# Designing a minibinder against a Bacteroidota HTH luxR-type domain-containing protein

The target is an HTH luxR-type domain-containing protein from Bacteroidota.

Target sequence: MDDLRENFLQMLEKYQSILHKVSLIYFRHEDERKDNFQEIVYQMWKAYASLRNRETVVSWIYSISINTSISRIRKDSRMQYREELPDEACVDMAKQWAVDEDMGMLLTAIYNLNDIDKSIILLYLEEKSYEEISEIIGISKSNVGTRINRAKNVLKHNLIKMGYEKG

Starting binder: MSRARRRRYERLIRRVFDLLGVPESEYRELIAEVIEELEELEESDEAEAENRFAPILYAAARVYRRARRRRR

Folding the sequences together gives this model.
């Protein structure tokens, strides 16, 4: 009956912070983050019935969240119409992430990274192992290590440049 | 702030400072500064602590910039 829908909403309630964190990394403005959050929920719902192994649910959520966000950046950020989503619960879970939209220098530097490296830095901050990042992003574990080191160097350079200009 | 929330905050702050290139010798002092700033954002329970990702990034970067200016 509605067991699938109820199970989905319980999962979403438990893990919604992932959707917020991913939206924060990819979208500077609150309205865009809210739109992206709702799009992620929609994509998760569409894929939920085929989710086979609950033990990997966190990685699955990150993967959908990241892929949805990258797709939106590359095609325009307009939110698509959703048809069969439980509106009230999803709206409640999307309620405002209490964040100052004036991002500060670290988030600004992250926004200047390419799409994949944004995800890698987020997952690094979330204490994911290189193996977990490899699974989520879909690149080799060796490539994860190389990209993390490169992203850290790029990030450090951008922060120094921003801090050194006015001092 | 609860001990569990403080530990979660500290783990994220350490990763931020690693990204910023902060020497480990400075972690204890600078983490304490970030936590002090975040205590003004008191929350009732653990659930609200999960929404602190962005405020923590902002506070850690601010503390880092202040510390760097002090060393000049």
């Amino acid at each position: 009956m509605d067991d699938l829908r109820e199970n989905f909403l319980q999962m979403l309630e438990k893990y919604q912070s992932i959707l917020h964190k991913v939206s924060l990394i990819y979208f500077r403005h609150e309205d865009e983050r809210k739109d992206n959050f709702q799009e992620i929920v929609y994509q998760m719902w569409k894929a939920y019935a085929s989710l086979r192994n609950r033990e990997t649910v966190v990685s699955w959520i990150y993967s959908i969240s990241i892929n949805t966000s990258i797709s939106r950046i590359r095609k325009d950020s307009r939110m698509q119409y959703r048809e069969e989503l439980p509106d009230e619960a999803c709206v409640d879970m999307a309620k405002q992430w209490a964040v100052d939209e004036d991002m500060g220098m670290l988030l600004t530097a992250i926004y200047n990274l390419n799409d994949i490296d944004k995800s890698i830095i987020l997952l690094y901050l979330e204490e994911k192992s290189y193996e977990e990042i490899s699974e989520i992003i879909g690149i080799s574990k060796s490539n994860v290590g190389t990209r993390i080191n490169r992203a850290k160097n790029v990030l450090k350079h951008n922060l120094i440049k921003m801090g050194y200009e006015k001092g | 702030m609860s001990r569990a929330r403080r530990r979660r905050y500290e783990r994220l702050i350490r990763r931020v400072f690693d990204l910023l290139g902060v020497p480990e010798s400075e972690y204890r002092e600078l983490i304490a500064e970030v936590i002090e700033e975040l205590e003004e954002l008191e929350e009732s329970d653990e659930a609200e602590a999960e929404n602190r990702f962005a405020p923590i990034l902002y506070a850690a970067a601010r503390v880092y910039r202040r510390a760097r200016r002090r060393r000049r």

Every structure and every effect on binding here is a computed prediction, not a measurement.

## Round 1: D18W + L57F

In the computational screen, D18W + L57F is predicted to weaken binding greatly, so the starting design remains the incumbent, the best so far.

On the binder's first helix, D18 hydrogen-bonds to target Y124 and forms a salt bridge with target K152. On its third helix, L57 rests against target L106. Tryptophan cannot make that salt bridge, and phenylalanine may fit poorly in leucine's place. The mutant cannot be placed reliably on the target, so both explanations are inferences.

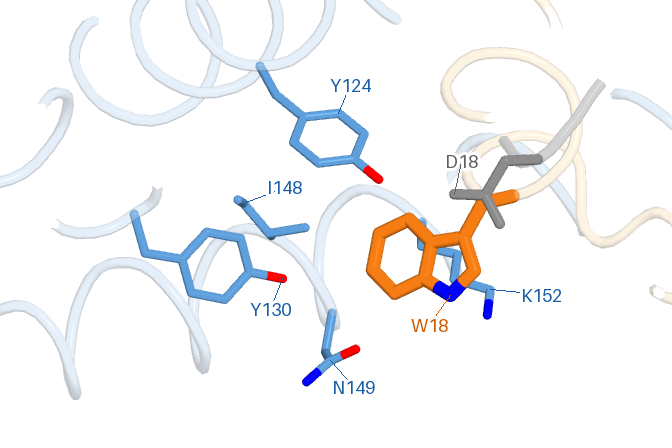
Binder mutation D18W, with the old side chain gray, the new one orange, and target residues including Y124 and K152 blue. In every panel, a dashed line is a polar contact in that particular model; only those that persist from model to model count as bonds in the text.

## Round 2: R62A + R72Q

Introducing R62A + R72Q is predicted to raise binding, and both mutations pass into the new incumbent.

Binder position 62 lies in the third helix and position 72 at the chain's end. Neither holds a stable contact with the target before or after, so their contacts do not explain the gain. Shedding positive charge from an arginine-rich binder may help indirectly.

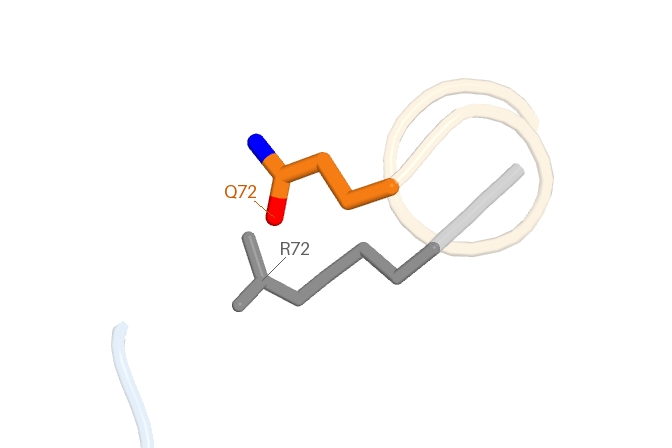
Binder mutation R72Q, with no target residue near enough to draw.

## Round 3: R15W + F53S + R65V + R69K

Note that R15W + F53S + R65V + R69K is expected to weaken the complex severely. The incumbent stays.

Binder R15 hydrogen-bonds to the backbone of target Y124 and lies against target Y124, L125 and E127. Binder F53 nestles among target K21, L24, W97, L122 and L125. Binder R65 only grazes the target, and R69 makes no lasting contact. The mutant has no dependable pose; altering R15 and removing the F53 ring are the likeliest causes.

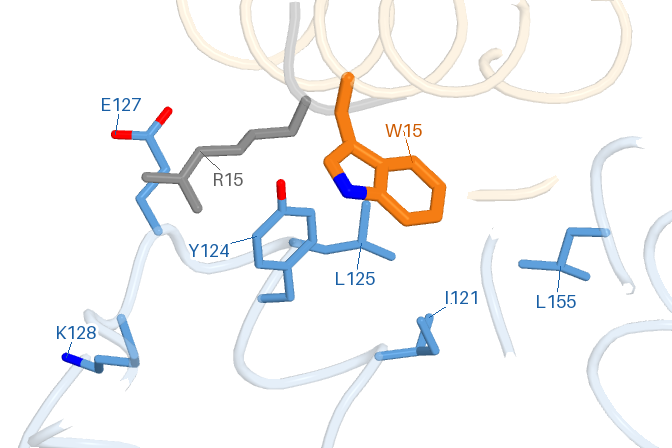
Binder mutation R15W beside target Y124, L125 and E127.

## Round 4: E46L + R65I

The screen predicts much weaker binding for E46L + R65I, and the pair is dropped.

Binder loop position 46 has no steady partner in either form. Binder R65 brushes target M105 and G163, whereas I65 packs against target L159. The binder shifts: its Y58 gains target W97, but its F53 leaves target K21 and L24, and its L57 leaves target L106. These losses may outweigh the new packing, though neither mutation can be blamed alone.

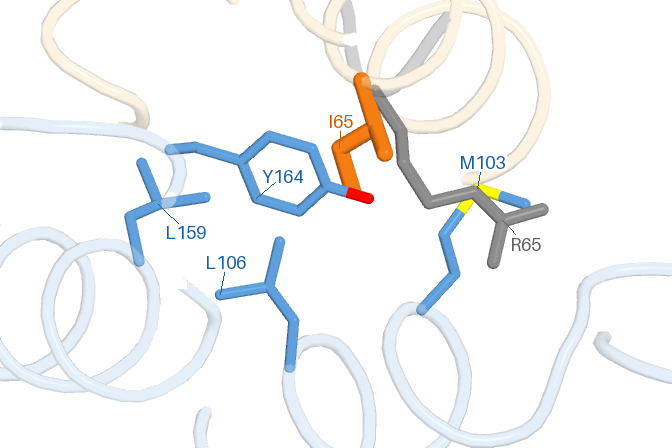
Binder mutation R65I near target L106, L159 and Y164, with the old binder laid onto the new pose.

## Round 5: Y58F + R65I

Introducing Y58F + R65I is predicted to lower binding sharply, so the incumbent holds.

Binder Y58, in the third helix, lies on target G104 and L107. Lacking the hydroxyl, F58 sits among target W97, V99, M103 and L107, while binder I65 meets target Y164. In the shifted pose, binder A61 reaches target M103 and binder R69 pairs with target D102, but binder L57 loses target L106 and L107. New contacts need not make a better interface.

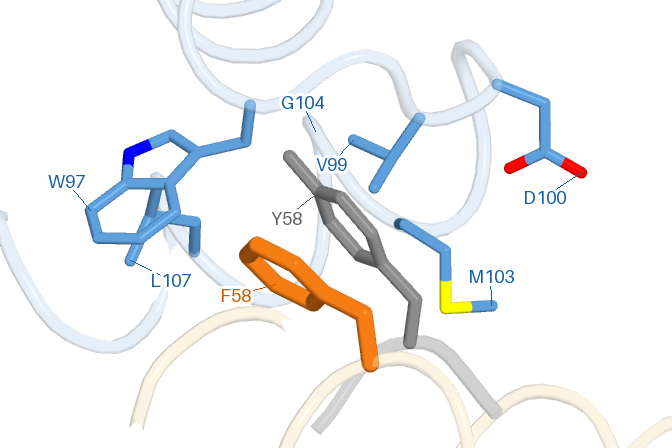
Binder mutation Y58F among target W97, V99, M103, G104 and L107.

## Round 6: R15L + V16F + A54M + L57M

R15L + V16F + A54M + L57M is expected to give a far weaker complex and is not kept.

Leucine cannot supply the side-chain hydrogen bond of binder R15. Binder V16 and L57 both touch target L106, and binder A54 skims target L24 and V99, so larger or differently shaped groups could crowd this surface. With no trustworthy pose for the mutant, that remains conjecture.

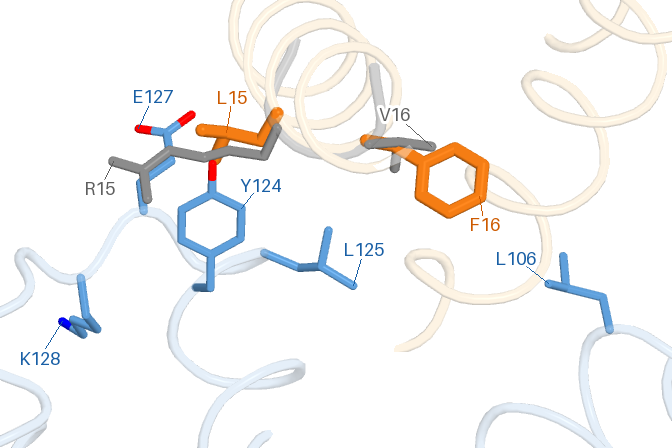
Binder mutations R15L + V16F near target L106, Y124, L125 and E127.

## Round 7: R15W + F53N + L57F + R69Y

In the screen, R15W + F53N + L57F + R69Y is predicted to weaken binding greatly. The incumbent is unchanged.

The binder adopts a different pose. Its W15 lies against target I121, Y124, I148 and K152, without arginine's backbone hydrogen bond. Its small, polar N53 only grazes target K21 and E126, giving up phenylalanine's broad packing. Binder F57 touches target M103 and L106, and binder Y69 finds no stable partner. Aromatic rings elsewhere apparently fail to replace what is lost.

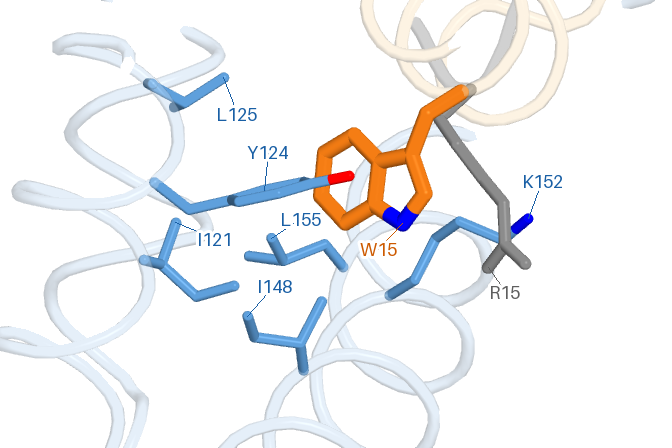
Binder mutation R15W near target I121, Y124, I148 and K152, with the old binder laid onto the new pose.

## Round 8: I31V + L41A + N51T + R52F

Introducing I31V + L41A + N51T + R52F is predicted to lower binding steeply, and the set is discarded.

Binder I31 and L41, in the second helix, do not engage the target, but shrinking them might loosen the binder's fold. N51T gives up packing with target W97, while binder F52 takes up target K21 and L122. The new ring seems to compete with binder F53, which moves from target K21 and L24 to target I110.

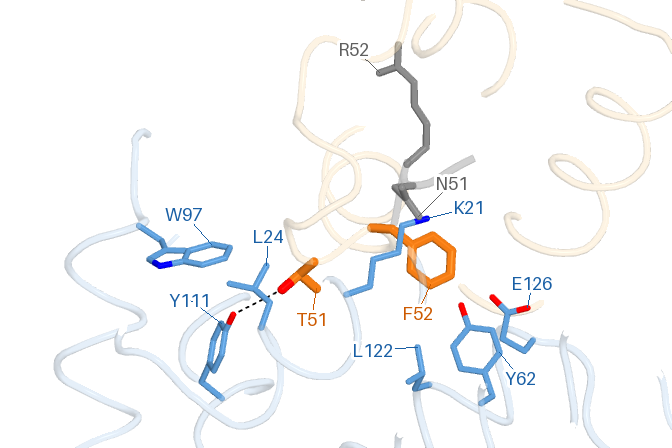
Binder mutations N51T + R52F near target K21, W97 and L122, with the old binder laid onto the new pose.

## Round 9: R15A + N51D

Note that R15A + N51D is expected to weaken the complex greatly. Neither mutation is carried forward.

Of arginine's contacts, binder A15 retains only target L125, and binder D51 no longer holds target W97. The pose shifts, and binder F53 loses target L125. Alanine is probably too short to do arginine's job, although the new charge at binder position 51 may also contribute.

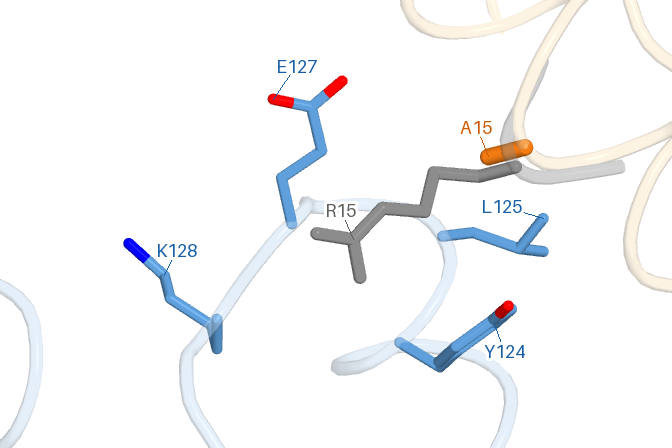
Binder mutation R15A beside target Y124, L125, E127 and K128.

## Round 10: N51L + A61L

The screen predicts a large loss of binding for N51L + A61L, leaving the incumbent in place.

Both sites are on the binder's third helix, where N51 rests on target W97 and A61 lightly touches target L106. Leucines add hydrophobic surface, yet no reliable pose emerges. Binder position 61 may lack room, or position 51 may need asparagine's amide.

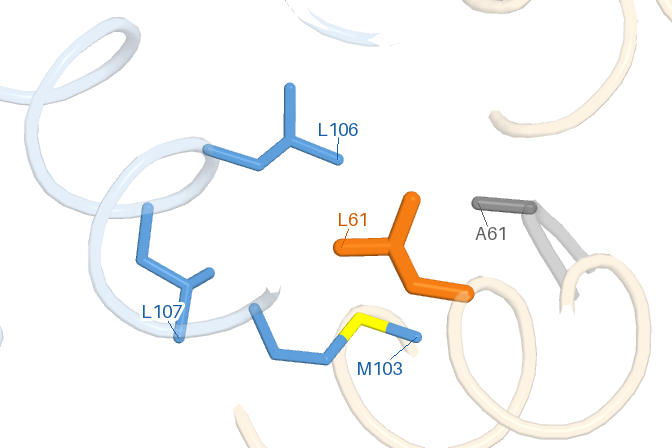
Binder mutation A61L near target M103, L106 and L107.

## Round 11: L12D + L20E

Introducing L12D + L20E is predicted to lower binding drastically, so the pair is rejected.

On the first helix, binder L12 meets target L125 and binder L20 meets target L159. Each mutation puts a carboxylate into a leucine-to-leucine contact. Burying an unpaired charge is costly, which plausibly explains why the mutant has no convincing placement.

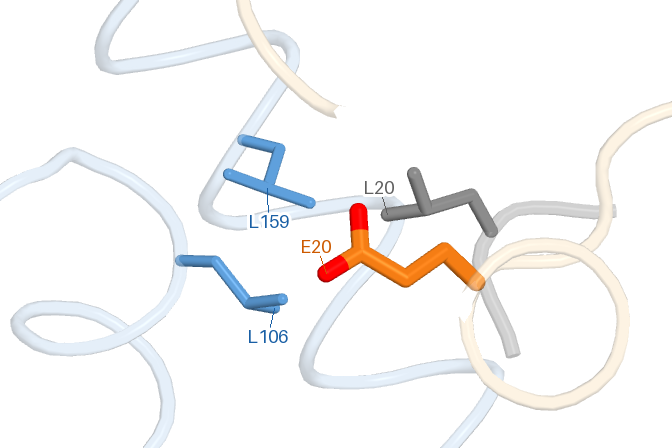
Binder mutation L20E near target L106 and L159, with the variant laid onto the earlier design's pose.

## Round 12: R15W + D18W

R15W + D18W is expected to leave the complex much weaker. The incumbent stands.

Binder R15 and D18 both hydrogen-bond to target Y124, and D18 also pairs with target K152. Two bulky, uncharged rings are unlikely to reproduce this polar network, although the mutant's pose is too uncertain to show what they do instead.

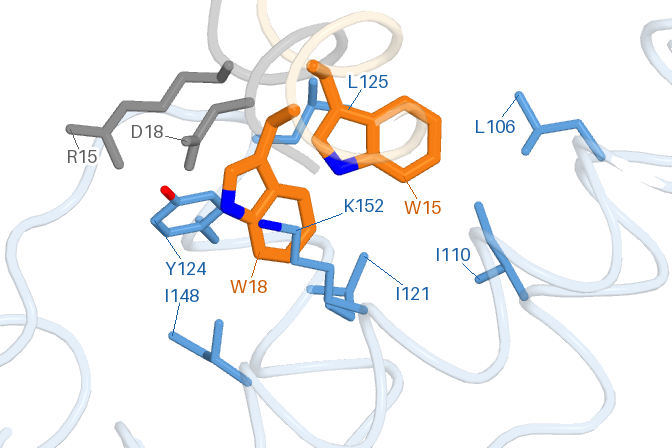
Binder mutations R15W + D18W near target I121, Y124, L125 and K152.

## Round 13: D18E + N51L

In the screen, D18E + N51L is predicted to weaken binding severely, and it is set aside.

No credible pose is found. Glutamate keeps the charge of binder D18, but its extra methylene may spoil the geometry with target Y124 and K152. However, N51L, which alters a contact with target W97, also appears in round 10 and could account for both losses.

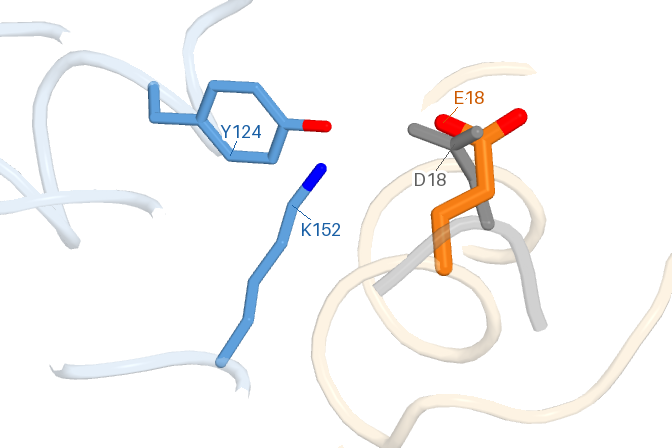
Binder mutation D18E beside target Y124 and K152.

## Round 14: R3E + A54R

Introducing R3E + A54R is predicted to lower binding greatly, so the incumbent remains.

Binder position 3 has no steady target contact either way. Binder A54 skims target L24 and V99, whereas R54 engages nothing consistently, perhaps because its charge suits those nonpolar neighbours poorly. As the pose shifts, binder R52 gains a salt bridge with target E126, but binder L12 and R15 both lose target L125.

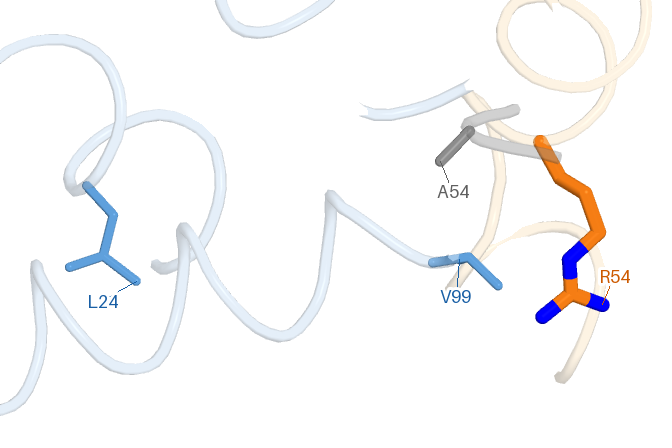
Binder mutation A54R near target L24 and V99.

## Round 15: L12A + V16A + A54K + R69G

Note that L12A + V16A + A54K + R69G is expected to weaken the complex sharply. None is retained.

Binder position 12 trades packing with target L125 for a backbone hydrogen bond to target E127. Binder A16 loses target L106 and merely brushes target L125, while binder K54 and G69 have no stable partners. In the shifted pose, binder L57 also leaves target L106. Thinner hydrophobic packing is a likely cause.

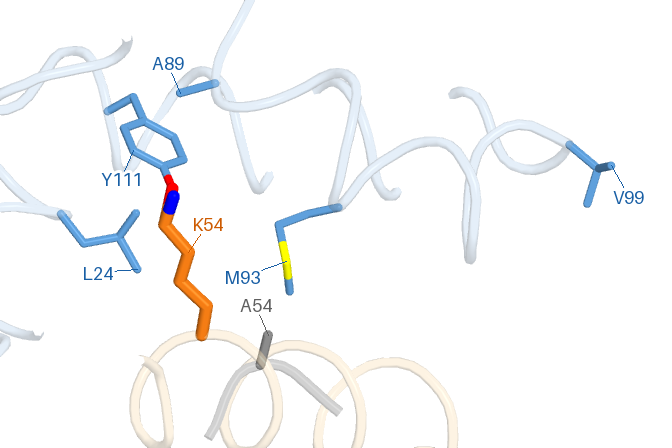
Binder mutation A54K near target L24, M93 and V99.

## Round 16: R5A + A54Q + P55A + R65I

The screen predicts stronger binding for R5A + A54Q + P55A + R65I, and all four join the incumbent.

Binder Q54, longer than alanine but uncharged, reaches target L107. Binder I65 settles among target M105, L159, I160 and G163, a largely nonpolar patch suited to isoleucine. Binder positions 5 and 55 make no steady contacts, though replacing proline may stabilize the third helix.

The pose shifts, bringing binder A61 onto target M105 and binder Y64 onto target L159. There are apparent costs: binder L19 and F53 lose target L125, and binder R68 nears the like-charged target K152. R65I also features in the losses of rounds 4 and 5, so it cannot take the credit alone.

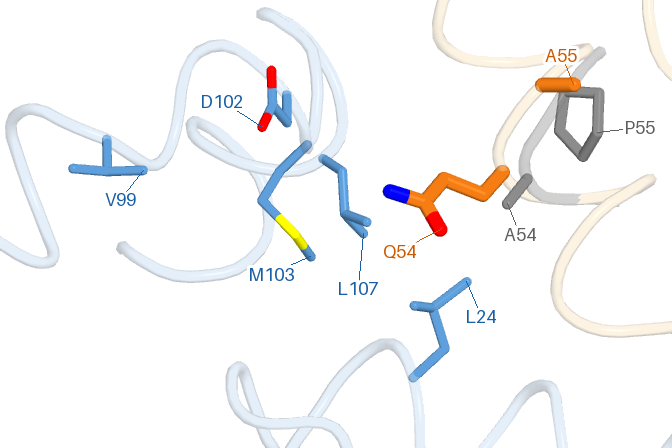
Binder mutations A54Q + P55A near target L24, V99 and L107.

## Round 17: R15Y + A49Y + A61F + A62K

Introducing R15Y + A49Y + A61F + A62K is predicted to lower binding far below the new incumbent's, and the set is dropped.

Binder Y15 keeps arginine's packing partners but loses the hydrogen bond to the target Y124 backbone. Binder Y49 leans on target S17, and binder K62 grazes target M103. Binder position 61 exchanges target M105 and L159 for target M103, L107 and I110. Its new ring may drive the shift that separates binder V16, Q54 and Y58 from target L106, L107 and G104, respectively.

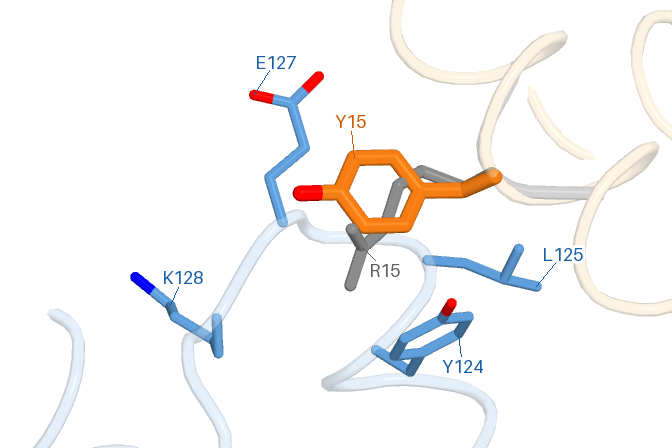
Binder mutation R15Y beside target Y124, L125, E127 and K128.

## What the target wants from a binder

The best design comes from round 16, carries R5A + A54Q + P55A + R62A + R65I + R72Q, and is predicted to bind far better than the start.

Its sequence: MSRAARRRYERLIRRVFDLLGVPESEYRELIAEVIEELEELEESDEAEAENRFQAILYAAAAVYIRARRRRQ

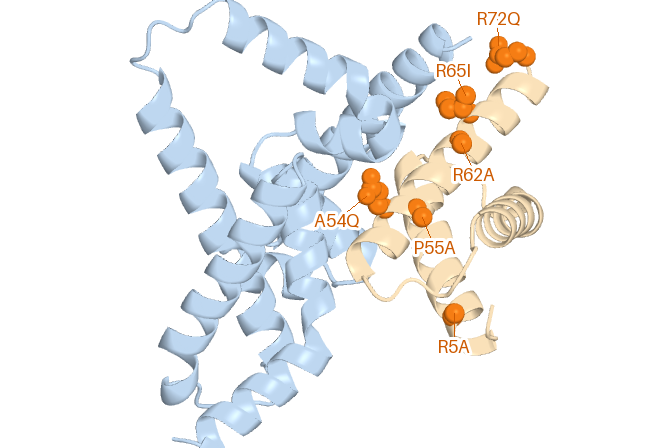
The whole final complex, with the target pale blue, the binder pale orange, and side chains that differ from the start as orange spheres.

Because every round combines mutations, preferences at single positions are inferences. On the binder's first helix, the predictions favor R15 and D18 for hydrogen bonds to target Y124, with salt bridges from binder D18 to target K152 and binder R11 to target E127. Beside them, aliphatic binder residues L12, V16, L19 and L20 cover target L125, L106, I121 and L159, respectively.

On the third helix, they favor aromatic F53 against target K21, L24 and L122, along with L57 against target L106, Y58 against target G104, and a small residue at binder position 61. Neutral Q54 at target L107 and hydrophobic I65 near target L159 are favored as a set with binder A5 and A55.

The predictions argue against acidic residues at binder positions 12 and 20, positive charge at 54, added bulk at 61, and replacing binder R15, D18, N51 or F53.